A binder for this site on an ATP-binding protein from Actinomycetota faces mixed chemistry. The surface, made of strands bordered by loops and a helix, places arginines and acidic side chains among small nonpolar ones. Covering the nonpolar parts can be rewarding, but stripping water from a nearby charge is costly unless it finds a partner.

The target sequence is: MTCPAERAWCVVVPHQPRGARMARHRLSTELVDTIRPGFLADVVAVLAELVGNSVLHAQPLPGEVIRVAWRHHVEGDTDVVQVRVTDGGGAAPPQVRDTDLDSLDGRGLHIVTALATSWGADRDGLGQSVWAELRAPAGEPTAPPGGATAATDLLARR

The starting binder, a nanobody (VHH), is: QVQLQESGGGLVQPGGSLRLSCSASGSISSFNDMGWYRQALGKQRELVANITRNGITEYIDSVKGRFTISRDNAKNMVYLQMNSLKPEDTAVYFCNAFRFNWSPNKSSGDYWGQGTQVTVSS

Predicted complex (target, then binder):
Amino acid sequence: MTCPAERAWCVVVPHQPRGARMARHRLSTELVDTIRPGFLADVVAVLAELVGNSVLHAQPLPGEVIRVAWRHHVEGDTDVVQVRVTDGGGAAPPQVRDTDLDSLDGRGLHIVTALATSWGADRDGLGQSVWAELRAPAGEPTAPPGGATAATDLLARR
Amino acid sequence: QVQLQESGGGLVQPGGSLRLSCSASGSISSFNDMGWYRQALGKQRELVANITRNGITEYIDSVKGRFTISRDNAKNMVYLQMNSLKPEDTAVYFCNAFRFNWSPNKSSGDYWGQGTQVTVSS
């Protein structure tokens, strides 16, 4: 596989709960015609957990924002989606709990651990990131004709 | 290194309009996002509007429908058209350029202008 078709997006959202809703909406809108609805739901759930943890536990980037990115490509018969959330870091930035479940406190990356093929954390020139990769068998790129996911299902999310 | 310079600020009555411009000293075509942020006296800097390389825009709720961001990659310019201005829009407005790298060993980066004052007062 030399150069799969890839779509990549990066958005900036407020470091607030409404920023999580904005990010989920943008990701859903961009991928709804590209990957299966069940896989999209998994990706949205992982994104929601990553952004929620950023809002609750990390400092924002300058401008009171976080950066949210995703990309998609196909490897053989497999859809691959990667998501990444970048913020200013947590209360203890030198010790990143990037792959740990963070004990039993419930703030851990439970959904990420259950759904992602791999995940981790790193720091770059912008800030601290937590990323996750999800994989699913590729299928028809959208819901079947006449069975498209209703806007109500997508808009019911918070 | 890209340097950003804002212009177009000033004093305006409530309900009035201003157009902010941001001039870049180099190519902006490689930046994923360009945006406008504002900082009111005694407050934190906040996002106002953002535009991606492909022209996708985002706005905070308080300015949606009143402000329009646009980007001209050929001229290395970003604009913010501000209509129906309100006293709460009074702030220093900053231009921002953002470059994102997926690779953890390559740096993403932010570039900021020095700001331009917008004052909305009767």
């Amino acid at each position: 596989m030399t150069c799969p078709a890839e779509r990549a997006w990066c958005v900036v959202v407020p470091h607030q709960p409404r920023g999580a809703r904005m990010a989920r909406h943008r990701l859903s809108t961009e991928l709804v015609d590209t990957i299966r609805p069940g896989f999209l739901a998994d990706v949205v759930a992982v994104l929601a957990e990553l952004v929620g943890n950023s809002v609750l536990h990390a400092q924002p980037l300058p401008g009171e924002v976080i950066r949210v990115a995703w990309r998609h490509h196909v490897e053989g018969d497999t859809d691959v989606v990667q998501v990444r959330v970048t913020d200013g870091g947590g209360a203890a930035p030198p010790q990143v709990r990037d792959t740990d479940l963070d004990s039993l406190d419930g703030r851990g990356l439970h959904i990420v651990t259950a759904l992602a093929t791999s995940w981790g954390a790193d720091r770059d020139g912008l800030g601290q990131s937590v990323w996750a990769e999800l994989r699913a068998p590729a299928g028809e790129p959208t819901a079947p004709p006449g069975g498209a996911t209703a806007a109500t299902d997508l808009l019911a999310r918070r | 290194q890209v340097q950003l310079q804002e212009s177009g600020g000033g004093l305006v009555q409530p309900g009035g309009s201003l157009r902010l411009s941001c001039s870049a000293s180099g190519s902006i075509s490689s930046f994923n996002d360009m945006g406008w942020y504002r900082q009111a006296l005694g407050k934190q800097r906040e996002l106002v509007a953002n535009i991606t390389r492909n022209g996708i825009t985002e706005y905070i709720d308080s300015v949606k429908g009143r402000f329009t961001i646009s980007r001209d990659n050929a001229k290395n310019m970003v604009y913010l058209q501000m209509n129906s201005l309100k006293p709460e829009d009074t702030a220093v407005y900053f231009c921002n350029a953002f470059r994102f790298n997926w690779s953890p060993n390559k740096s993403s980066g932010d570039y900021w202008g020095q700001g331009t004052q917008v004052t909305v007062s009767s």

Residues are numbered sequentially along each chain, without an antibody numbering scheme. Nothing here has been measured: all structures and effects on binding come from a model. Each design adds one mutation to the working design, the best binder up to that point, and is compared with it.

## Design 1: Y59->R

What happens when Y59->R puts a positive charge in the binder's CDR2? The mutation is predicted to diminish binding, and the model cannot place the variant reliably. Y59 makes no consistent contact with the target, so lost contacts do not explain the result.

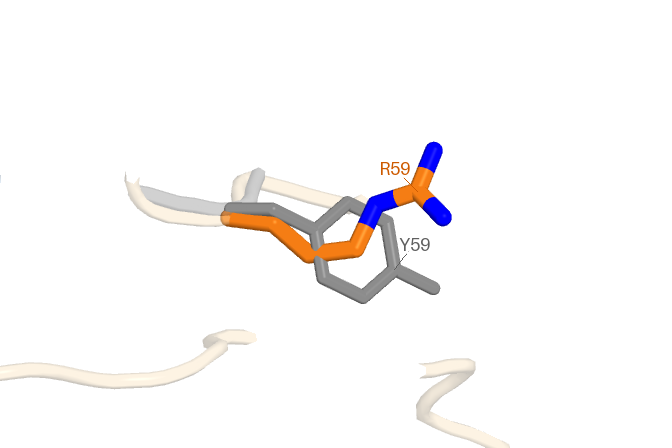
Y59->R, laid onto the earlier pose with no target residue close enough to draw, shows the old side chain in gray and the new in orange, while target residues in other close-ups are blue. Dashes in these pictures mark polar contacts in a single prediction; the text follows the consensus of the predictions, so the two can differ.

## Design 2: D110->G

How does D110->G, which removes an acid from CDR3, fare? The calculation strongly disfavors it and gives no trustworthy pose. D110 forms a salt bridge with the target's R67 and rests against its L126. Glycine can do neither and also loosens the backbone, so any of these changes could contribute.

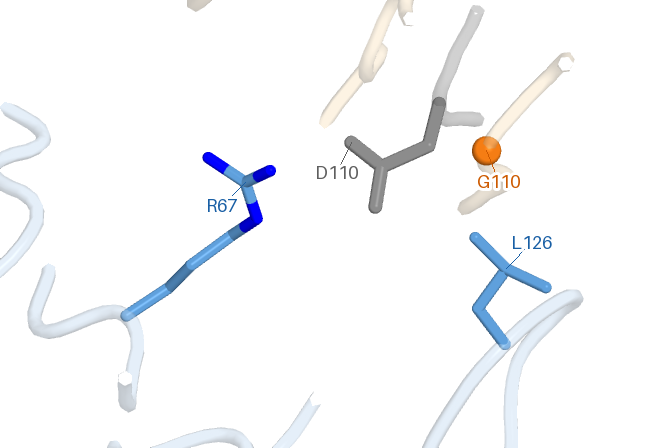
D110->G is shown with target residues R67 and L126.

## Design 3: N50->K

What does a longer, charged side chain do in CDR2, with N50->K? This design is much less likely to bind, by the model, and its placement is uncertain. N50 sits against the target's V12, a nonpolar strand residue. Lysine plausibly brings too much length and an unpaired charge to that spot.

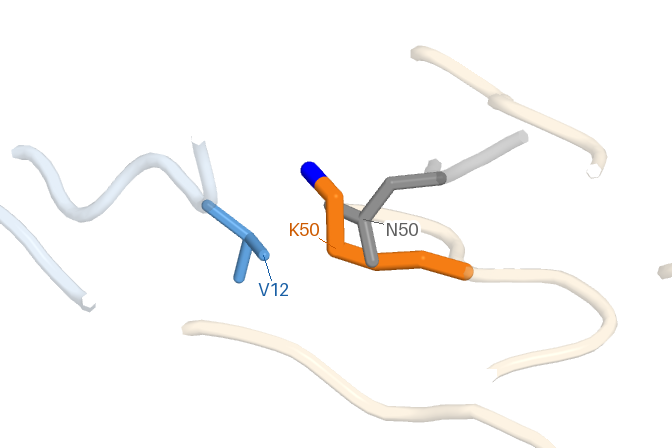
N50->K is shown with target residue V12.

## Design 4: N32->D

Does exchanging an amide for an acid in CDR1, N32->D, matter? It is predicted to boost binding greatly, and this becomes the working design. N32 has no lasting contact, whereas D32 touches the target's C10.

Other binder residues adjust: D33 also meets C10, and F100 reaches target R67 and V68. Meanwhile F98 leaves C10, and framework residues R45 and L47 lose contacts with target G63. D32 forms no salt bridge, so the gain may reflect this resettling or a general attraction to the site's arginines.

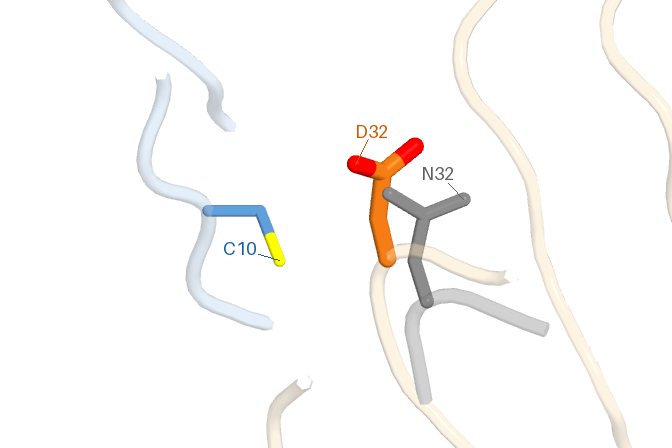
N32->D is shown with target residue C10.

## Design 5: W102->F

What follows from W102->F, a smaller aromatic ring in CDR3? The result is a far poorer predicted binder. W102 lies across the target's A69, W70, R71, Q82 and R84, with a backbone hydrogen bond involving R84. Phenylalanine keeps the other contacts but loses R84, and binder S107 loses its hydrogen bond to the backbone of target G125. Tryptophan's broader ring seems necessary to span this strand surface.

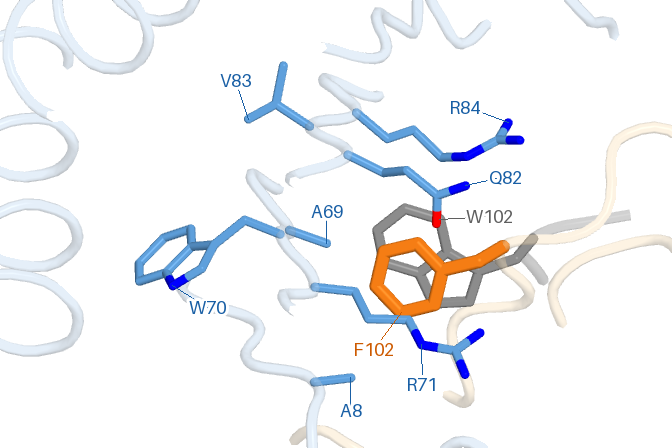
W102->F is shown with target residues including A69, W70, R71, Q82 and R84.

## Design 6: I56->S

How does the small, polar replacement I56->S in CDR2 compare? It is predicted to be neutral and is not carried forward. I56 leans on R26 in the target's helix, which serine only grazes. Binder R45 regains its contact with target G63, possibly offsetting that loss.

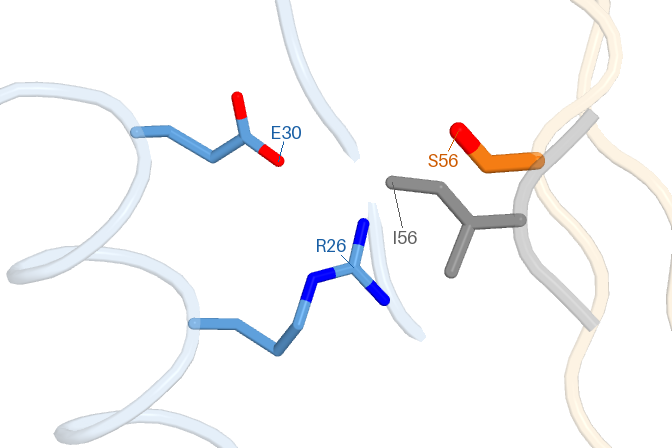
I56->S is shown with target residues R26 and E30.

## Design 7: D33->H

What if D33->H puts a ring in place of a CDR1 acid? The model finds it highly deleterious. D33 touches target C10 and forms a salt bridge with R67. Histidine contacts the target's C10, V11 and V12 and hydrogen-bonds to the backbone of C10 and V11, but the salt bridge goes, as does binder F100's contact with target V68. The added contacts apparently cannot replace the charge pair.

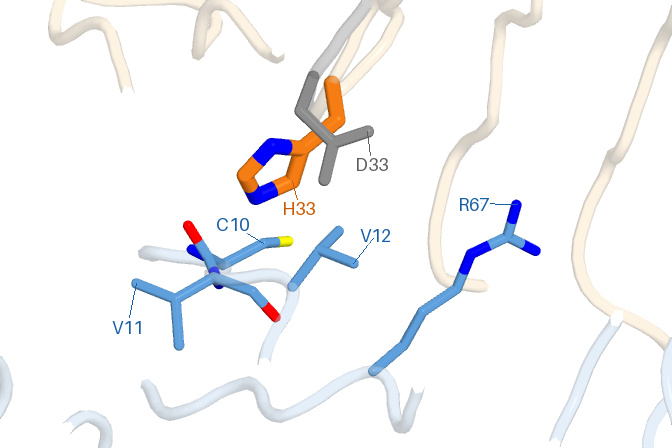
D33->H is shown with target residues C10, V11, V12 and R67.

## Design 8: F98->Q

What does F98->Q, from aromatic to polar in CDR3, do? Predicted binding is essentially unchanged, and the working design stays. F98 lies against the target's R67 and L126, while glutamine hydrogen-bonds to R67. One way of engaging arginine may substitute for another, although the binder also adopts a different pose, which blurs the comparison.

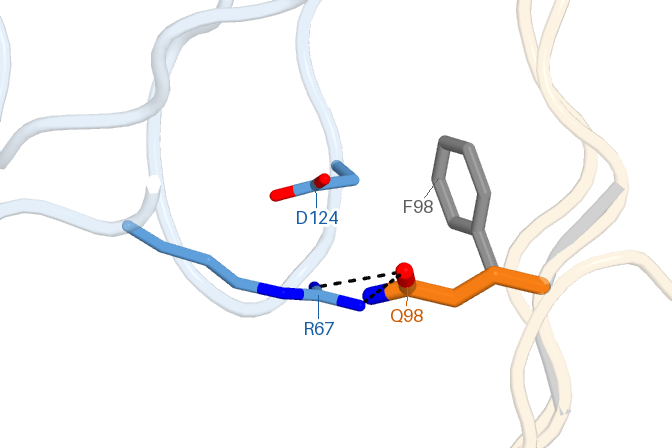
F98->Q is shown with target residues R67 and D124, with the old binder laid onto the new pose.

## Design 9: N105->G

What comes of N105->G, which drops a CDR3 side chain? The calculation favors it, and it joins D32 in the working design. Neither residue contacts the target consistently. Elsewhere, binder I56, F98 and F100 lose their firm contacts with target R26, L126 and V68, respectively, so contacts do not explain the gain. Glycine may allow a more comfortable loop shape near W102.

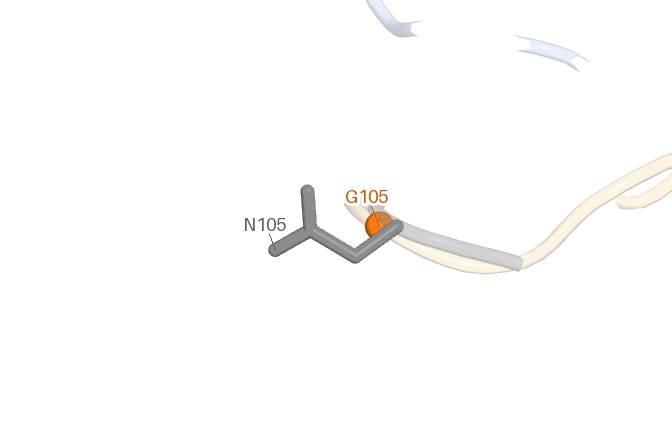
N105->G is shown with no target residue close enough to draw.

## Design 10: F98->G

And what does glycine do earlier in CDR3, with F98->G? Binding is predicted to diminish sharply. F98 covers part of target R67, which glycine hardly reaches, and binder S107 loses its hydrogen bond to target G125. Renewed contacts, from binder I56 to target R26 and from binder D110 to target R67 and L126, do not compensate. Since glutamine was tolerated, this position seems to need a side chain that engages R67, aromatic or not.

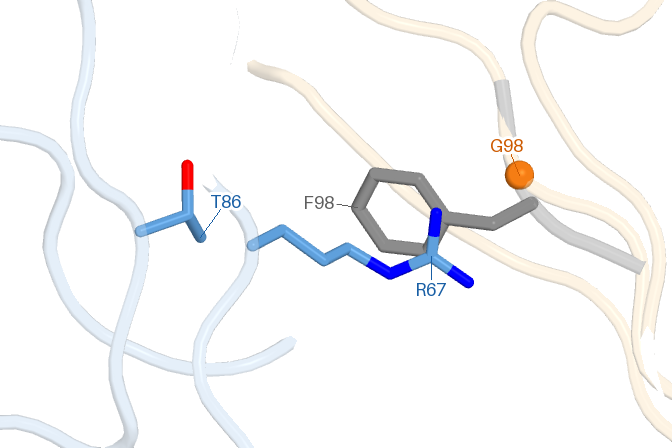
F98->G is shown with target residues R67 and T86.

## Design 11: F100->S

How does CDR3 respond to the small hydroxyl side chain of F100->S? The design is a poorer predicted binder. F100 nestles among the target's C10, R67 and A69, whereas serine just brushes A69 and R84. Binder D32 regains a contact with C10, but binder S108 loses a backbone hydrogen bond with target D124. Serine probably leaves this largely nonpolar patch underfilled.

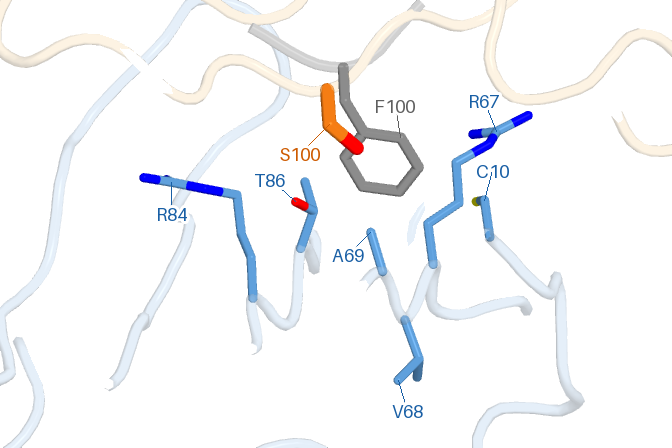
F100->S is shown with target residues including C10, R67, A69 and R84.

## Design 12: I56->A

What is the effect of I56->A, trimming this CDR2 side chain to a methyl group? It is disfavored by the calculation. In the current working design, I56 only skims the target's R26 and E30, and alanine makes no regular contact, while binder F100 picks up target R84. Size alone is a doubtful explanation, since serine was neutral, albeit before N105->G.

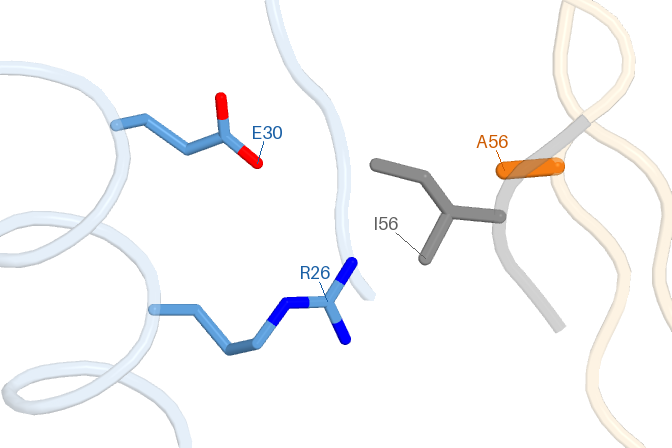
I56->A is shown with target residues R26 and E30.

## Design 13: F100->Y

Does adding a hydroxyl to the CDR3 ring, F100->Y, change things? The variant is less likely to bind, by the model. Tyrosine keeps phenylalanine's contacts with target C10 and A69 but exchanges R67 for R84. Both replacements tried here lose R67, suggesting that the plain ring fits best against that arginine.

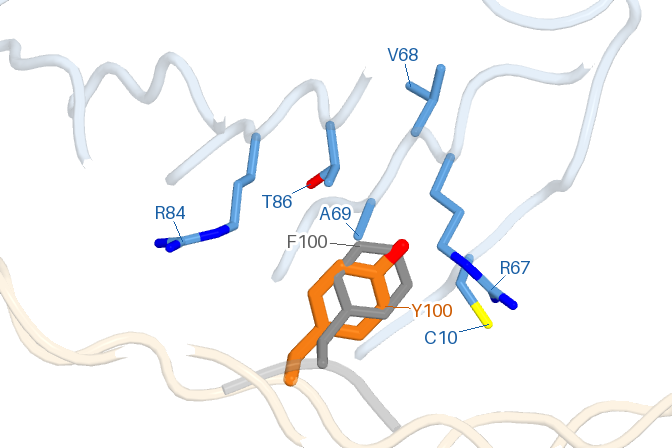
F100->Y is shown with target residues including C10, R67, A69 and R84.

## Design 14: I56->R

How does I56->R fare beside the target's helix? The mutation is predicted to be deleterious. Where isoleucine lightly touches target R26 and E30, arginine presses against R26, bringing like charges together. Binder N50 loses target V12, although binder F100 and D110 gain target V68 and L126. Repulsion may contribute, but it cannot be the whole story at a position where uncharged alanine also falls short.

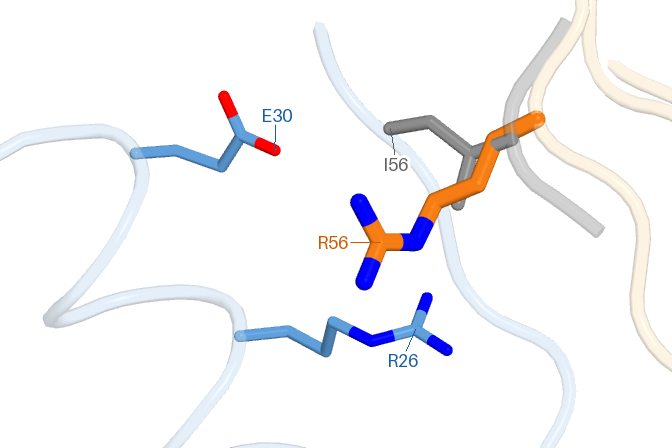
I56->R is shown with target residues R26 and E30.

## Design 15: N54->Y

What does a large ring in CDR2, N54->Y, bring? It is predicted to diminish binding. N54 makes only glancing contact with the target's A8 and W9. Tyrosine settles against W9 and hydrogen-bonds to the backbone of A8, and binder D32 touches target C10 again. These look like gains, so the contacts leave the outcome unexplained.

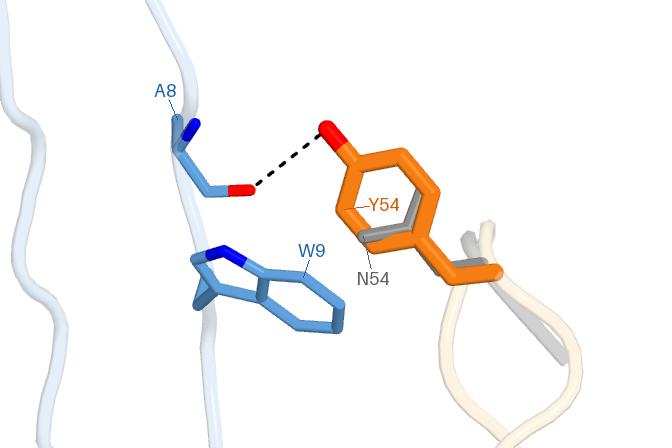
N54->Y is shown with target residues A8 and W9.

## Design 16: D33->S

What happens when D33->S exchanges the CDR1 acid for a hydroxyl? The design is a poorer predicted binder. The salt bridge to target R67 becomes a hydrogen bond. Binder R45 gains a backbone hydrogen bond with target G63 and binder F100 reaches target R84, while binder S107 loses its bond to target G125. Taken with histidine, this suggests that the negative charge matters and a hydrogen bond only partly replaces it.

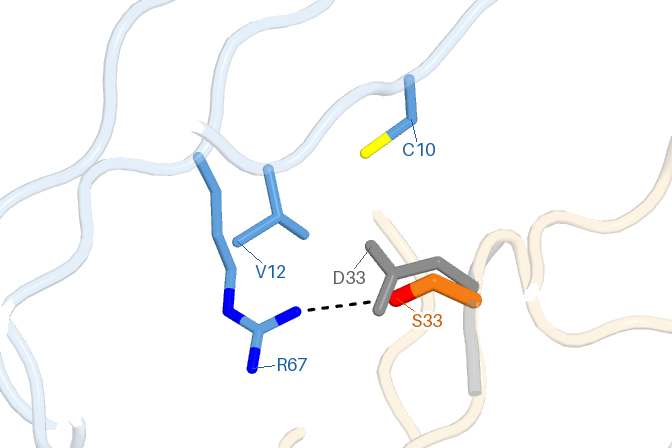
D33->S is shown with target residues C10, V12 and R67.

## Design 17: I56->N

What about an amide of similar size to isoleucine, I56->N? The calculation disfavors it. Asparagine keeps a faint contact with target R26 and loses the one with E30. Such small differences explain little, and isoleucine may also help shape CDR2 itself.

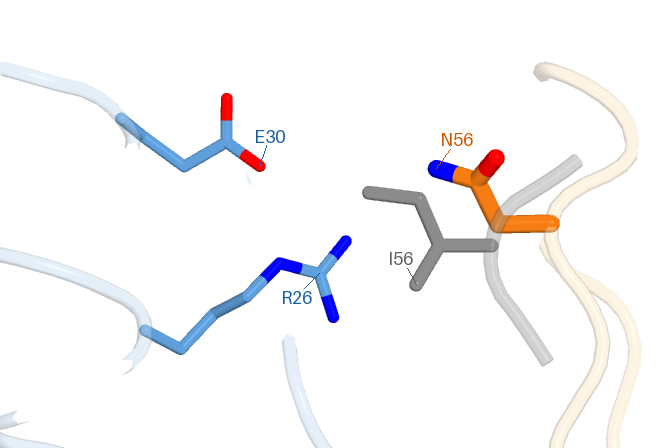
I56->N is shown with target residues R26 and E30.

## The resulting binder

The best design overall carries N32->D and N105->G. It is a far better predicted binder than the starting nanobody, and its interface is modelled with confidence.

Its sequence is: QVQLQESGGGLVQPGGSLRLSCSASGSISSFDDMGWYRQALGKQRELVANITRNGITEYIDSVKGRFTISRDNAKNMVYLQMNSLKPEDTAVYFCNAFRFNWSPGKSSGDYWGQGTQVTVSS

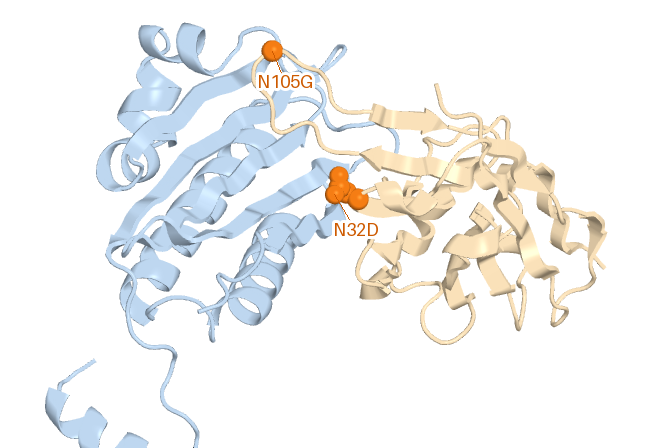
The whole final complex shows the target in pale blue and the binder in pale orange, with the side chains that differ from the start as orange spheres.

## What does this target want from a binder?

The predictions favor surrounding the target's R67. Binder D33 supplies a salt bridge, N96 a hydrogen bond, and F98 and F100 nonpolar cover. They favor an acid at 33, phenylalanine at 100, and a side chain at 98 that reaches the arginine. Next to these, tryptophan at 102 spans the strand surface from target A69 to R84. Aspartate at 110 is also favored over glycine, although its salt bridge comes and goes.

Around this core, binder E58 pairs with target R26, N50 and T52 meet target V12 and C10, and S107 and S108 hydrogen-bond to target G125 and D124. Framework residues Y37, L47 and W112 touch the target's G63, V65 and P62. Of these, only position 50 was varied.

The calculation also favors aspartate at binder position 32 and glycine at 105, though neither holds a consistent contact in the final complex, and no replacement tried improves on I56. It disfavors positive charges at binder positions 50, 56 and 59, tyrosine at 54 or 100, and stripping down the side chains at 98, 100 or 102. Extra contacts alone are a poor guide to predicted binding, especially when they cost an interaction with R67.